Mutating a minibinder against a Bacillus DUF2187 domain-containing protein

The target is a DUF2187 domain-containing protein from Bacillus: MESKTMIRVNLVDGNKHVFEMTLEQFEGKVTDTDKSFRKKLYRIEDVLINPEHVTSVVQFEKKPVKVRSTRGRY

The starting minibinder is: SGERRMRDRNQMFNLRLMLFVSEIKQERAQGQGDTQRARELQALIRKLKAVLKAGKPIPESEFEALHAQRVKFH

All structures and changes in binding described here are computational predictions, unconfirmed by measurement.

The first variant carries F13→K; predicted target binding is greatly diminished. F13, in the binder's first helix, lies against target L23, F26, E27, F37 and V57. With lysine, no reliable complex emerges, probably because a charge is costly to bury in this largely nonpolar patch. The starting design remains the parent sequence, which changes only when a variant improves on it.

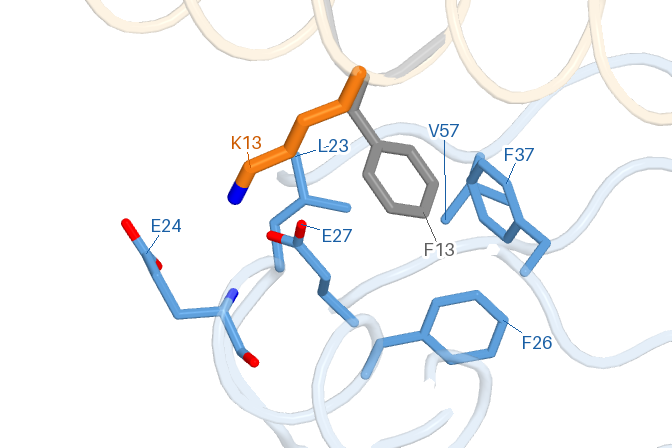
F13→K laid onto the parent's pose, with the old side chain gray, the new one orange, and target L23, F26, F37 and V57 blue. In every panel, a dashed line is a polar contact in that particular model; the text follows the consensus of the predictions, so the two can differ.

N14→R with H74→E, applied to this binder, yields a much looser predicted binder. N14, in the first helix, touches target S56 and hydrogen-bonds to the backbone of V57, while the terminal H74 rests on target V12 and H53. The variant cannot be placed with confidence, and the effects of the two new charges cannot be separated.

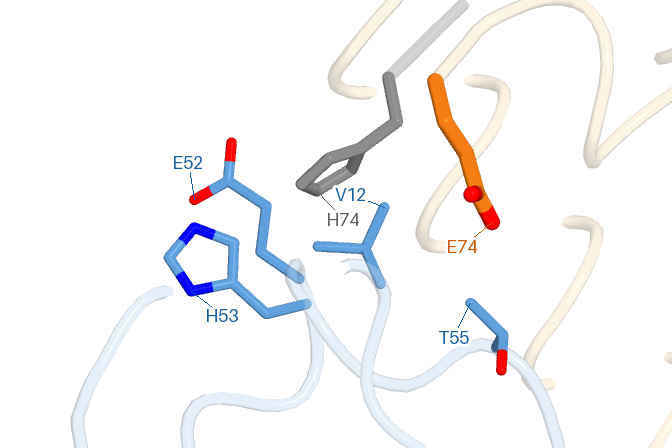
H74→E beside target V12, E52, H53 and T55.

Relative to the parent sequence, N14→F is predicted to make a far poorer binder. The ring touches target T55 and S56 but cannot replace the amide's hydrogen bond to V57. Binder R16 also loses target K35 and F37, suggesting that the added bulk disturbs how the helix sits.

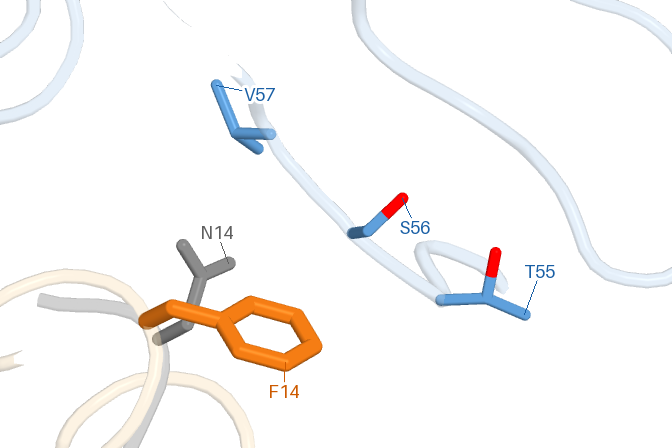
N14→F beside target T55, S56 and V57.

Here's what R16→T with V71→R does: it lowers predicted affinity. R16, in the first helix, forms a salt bridge with target E27, hydrogen-bonds to the K35 backbone and leans on F37. The shorter, uncharged threonine keeps only F37. In the third helix, V71 grazes target T55, and arginine there finds no lasting partner. The lost polar contacts are a plausible cause, though neither mutation is tested alone.

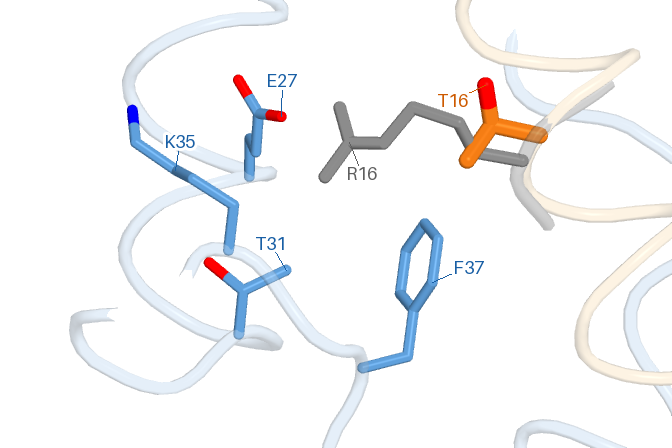
R16→T beside target E27, K35 and F37.

The next variant pairs R16→T with H74→L; predicted binding is sharply diminished. Threonine again retains only target F37, while leucine at the binder's end keeps target V12 and loses H53. Loosening two separate parts of the interface may compound the cost.

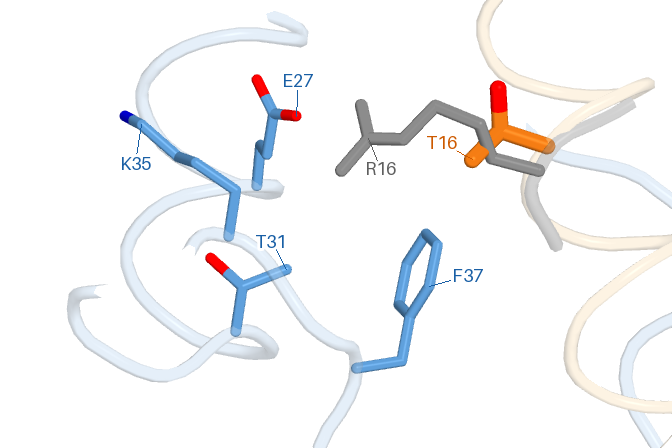
R16→T with target E27, T31, K35 and F37.

R9→I with H74→L yields a binder predicted to be about equivalent to the parent sequence, so neither is kept. In the first helix, position 9 trades a salt bridge with target E24 for a glancing contact with L23, and L74 again holds only target V12. These losses seem tolerable, which points toward R16→T as the larger problem in the previous pair.

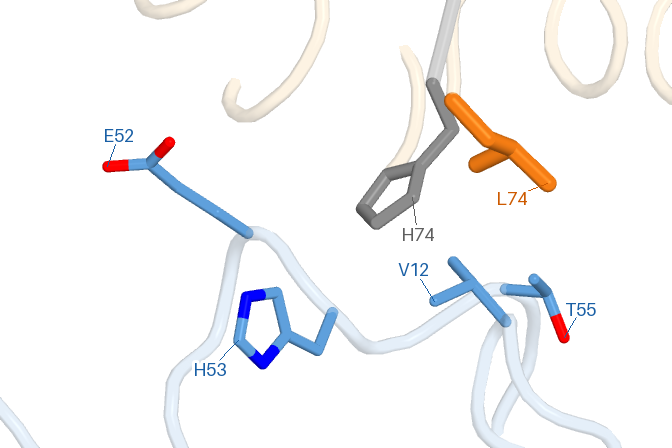
H74→L beside target V12, E52, H53 and T55.

Compared with the parent sequence, F20→E makes a far poorer predicted binder. F20, further along the first helix, covers target F37, K39 and P51. Glutamate reaches only F37 and forms no salt bridge with K39, and binder R16 loses target K35 and F37. Despite the nearby lysine, this site appears to prefer a broad nonpolar surface to a negative charge.

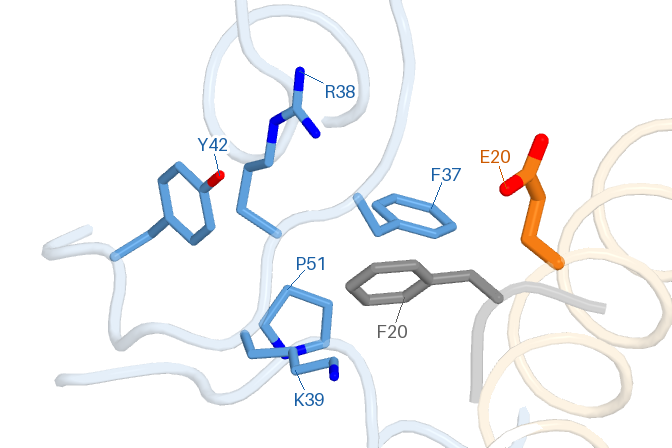
F20→E beside target F37, R38, K39 and P51.

Here's what F13→V does: it lowers predicted affinity steeply. Valine touches target L23 and E27 but falls short of F26, F37 and V57. Binder N10 picks up target L23, but binder N14 loses target S56, and binder R16 loses target K35 and F37. A small hydrophobic residue apparently leaves the patch underfilled and unsettles its neighbors.

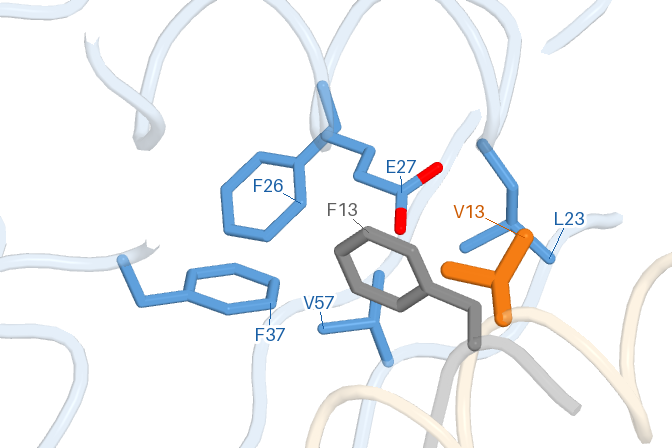
F13→V among target L23, F26, E27, F37 and V57.

With N14→I and R16→P, modelled binding is greatly diminished. No dependable bound arrangement is found. Isoleucine lacks the amide that bonds to target V57, while proline cannot pair with target E27 and tends to break helices. Either mutation could be responsible.

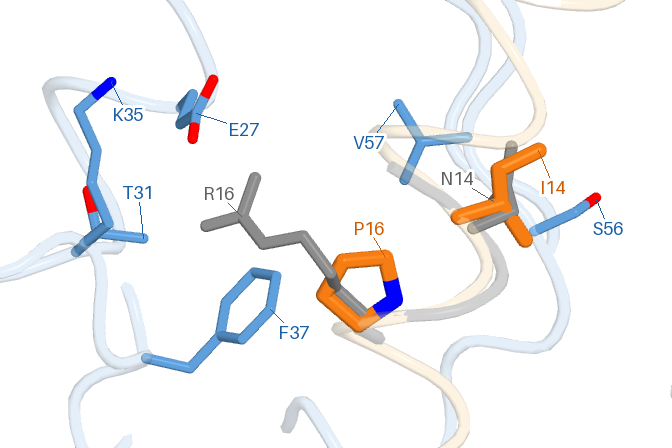
N14→I and R16→P laid onto the parent's pose, near target E27, K35, F37, S56 and V57.

R16→Y, applied alone, yields a looser predicted binder. Tyrosine only brushes target F37, and the bonds to target E27 and K35 disappear. As with threonine, the likely shortcoming is the lack of arginine's long, flexible reach and positive tip.

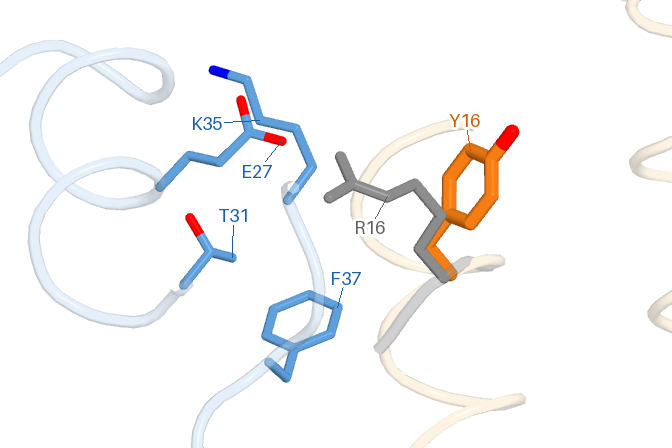
R16→Y beside target E27, K35 and F37.

Relative to the parent sequence, F13→L is expected to make a much poorer binder. Leucine reaches target L23, E27 and F37 but misses F26 and V57. Although larger than valine, it seems unable to fill the space as a flat aromatic ring does.

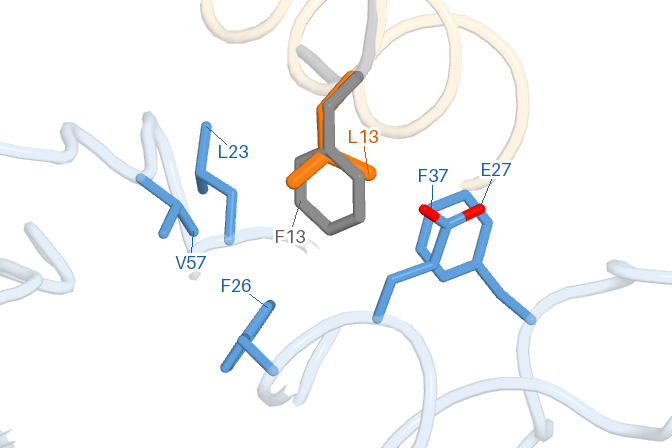
F13→L among target L23, F26, E27, F37 and V57.

Here's what M6→Q with R28→Q does: it raises predicted affinity. These positions lie toward opposite ends of the first helix. Q6 keeps methionine's contact with target Q59 and adds a hydrogen bond, a natural pairing of two amides. Q28 replaces a salt bridge to target E52 with a hydrogen bond. In the third helix, R70 gains a bond to the target E52 backbone, and V71 settles against target T55. Neither mutation can be credited alone, and both enter the parent sequence.

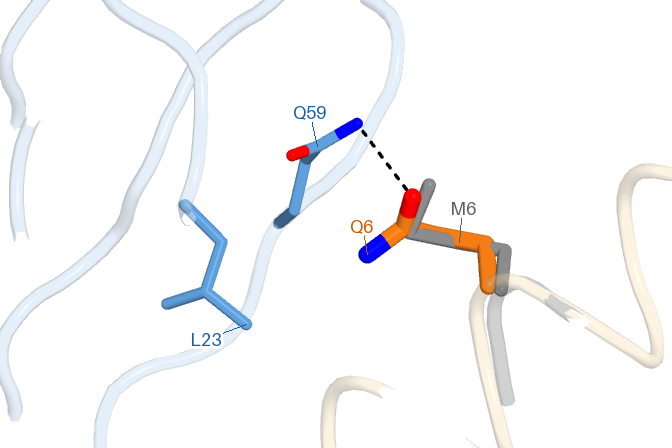
M6→Q beside target L23 and Q59.

The next variant carries F13→Y; predicted binding is greatly diminished. Tyrosine adds only a hydroxyl, yet the binder no longer finds a convincing placement. The snug site beside target F26, F37 and V57 may offer that group neither room nor a hydrogen-bonding partner.

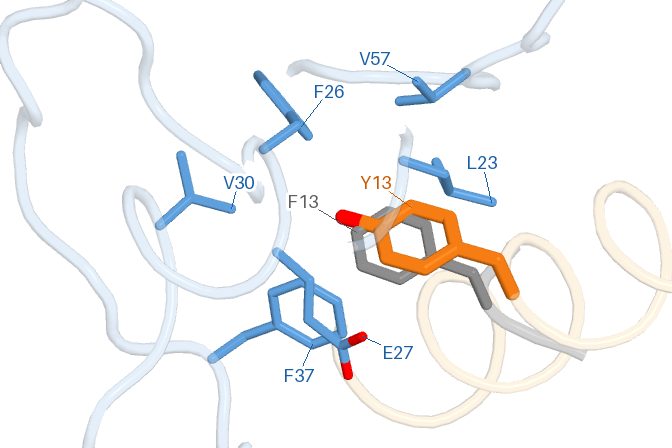
F13→Y among target L23, F26, V30, F37 and V57.

L17→F, applied to this binder, yields a tighter predicted binder. Midway along the first helix, leucine touches target F37 and V54. Phenylalanine keeps both and extends to target Y42 and P51, while binder N10 gains contact with target Q59. The larger ring probably fills nonpolar space that leucine leaves open. F17 joins the parent sequence.

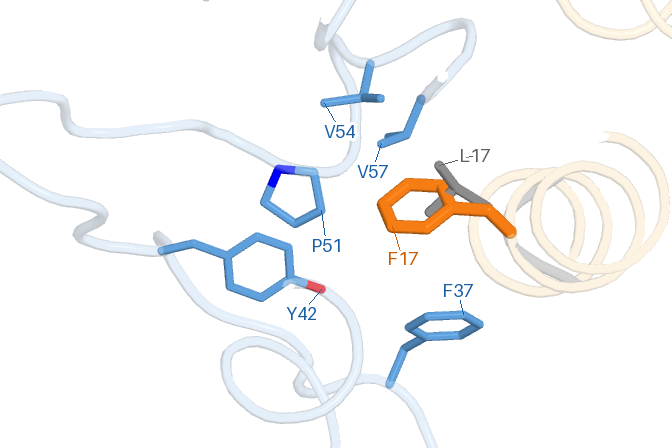
L17→F among target F37, Y42, P51 and V54.

Relative to this parent sequence, R70→W makes a roughly equivalent predicted binder. Arginine hydrogen-bonds to the target backbone at E52 and V54, whereas tryptophan lies against T55. Binder F17, V71 and H74 lose target Y42, T55 and H53, respectively. The ring's packing may offset these losses, but the contacts do not clearly explain the tie. R70 stays.

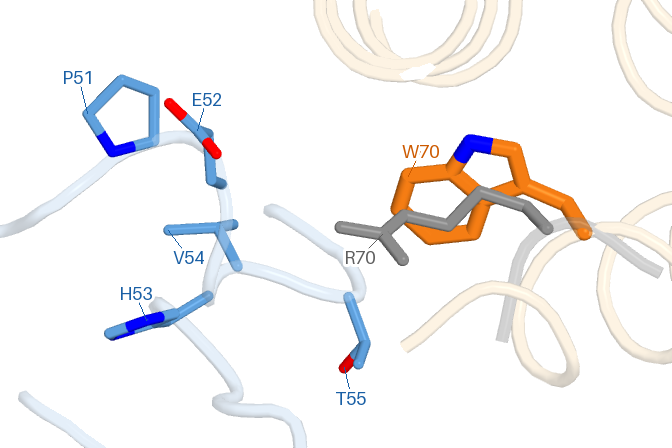
R70→W beside target E52, H53, V54 and T55.

Here's what N10→F with I24→K does: it lowers predicted affinity. Both sit in the first helix. N10 touches target V58 and Q59 and bonds to the Q59 backbone; phenylalanine touches L23 and Q59 without that bond. I24 rests on target K39 and E52; lysine gives up K39 and adds a salt bridge to E52. Binder Q6 also loses target Q59, and binder F20 loses target R38. The broken hydrogen bonds around Q59 may outweigh the new charge pair, though either mutation could contribute. Neither is kept.

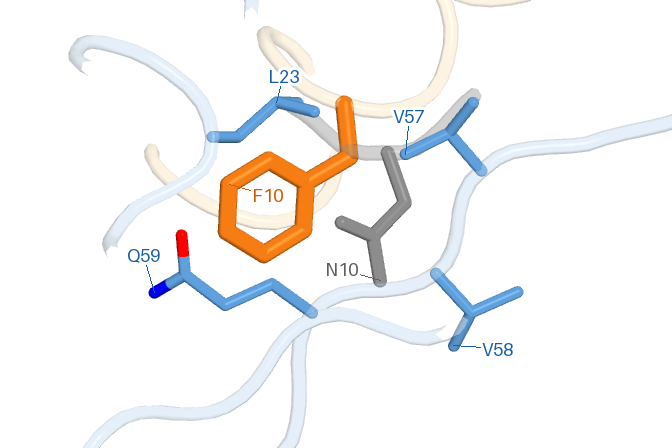
N10→F beside target L23, V58 and Q59.

With R9→M and R70→Y, predicted target binding is enhanced. In the current parent sequence, R9 only skims target L23, whereas methionine lies against target Q59. Y70 gives up the bond to target E52 but keeps one to the V54 backbone while resting on T55. It thus combines a hydrogen bond with ring packing, which tryptophan does not achieve here. That may help, but the gain belongs to the pair, and both are carried forward.

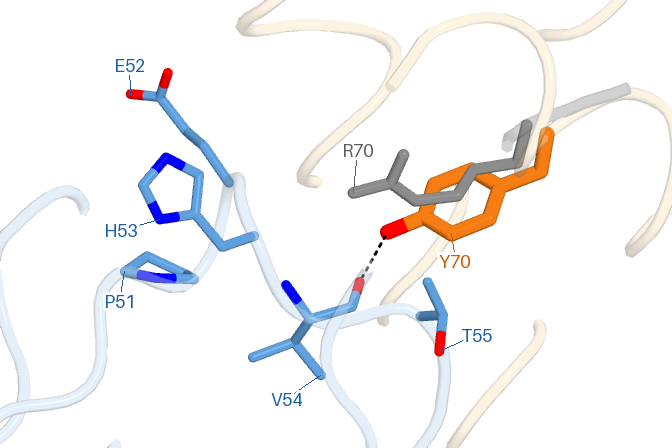
R70→Y beside target E52, H53, V54 and T55.

The best design carries M6→Q, R9→M, L17→F, R28→Q and R70→Y, and is predicted to bind far better than the start, with a confidently modelled interface: SGERRQRDMNQMFNLRFMLFVSEIKQEQAQGQGDTQRARELQALIRKLKAVLKAGKPIPESEFEALHAQYVKFH

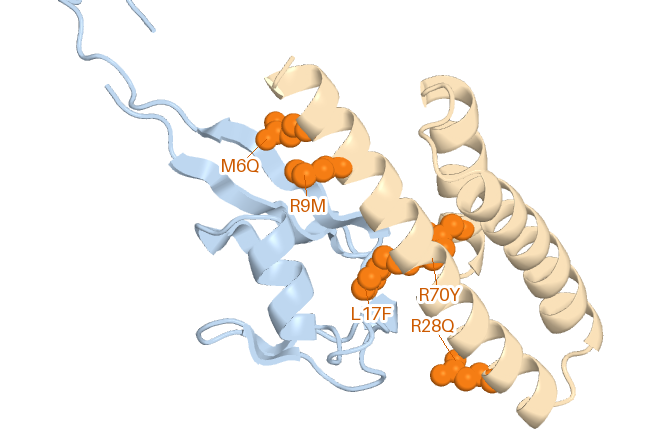
The final complex, with the target pale blue, the binder pale orange and side chains that differ from the start as orange spheres.

The predictions favor a first helix that presents phenylalanines at 13, 17 and 20 to the nonpolar surface around target F37. Position 13 looks especially strict, as smaller, charged and hydroxyl-bearing replacements all fare badly. Around this core they favor polar side chains with specific partners: binder N14 for the target V57 backbone, binder R16 for target E27 and K35, and probably binder N10 for the target Q59 backbone.

At the edges, where the evidence comes from paired mutations, they favor glutamine at binder positions 6 and 28, methionine at 9, and tyrosine at 70 against target V54 and T55. They disfavor charges in place of the core rings and, probably, proline within the helix. An aromatic residue is best avoided where it would erase the hydrogen bonds of binder positions 10, 14 or 16.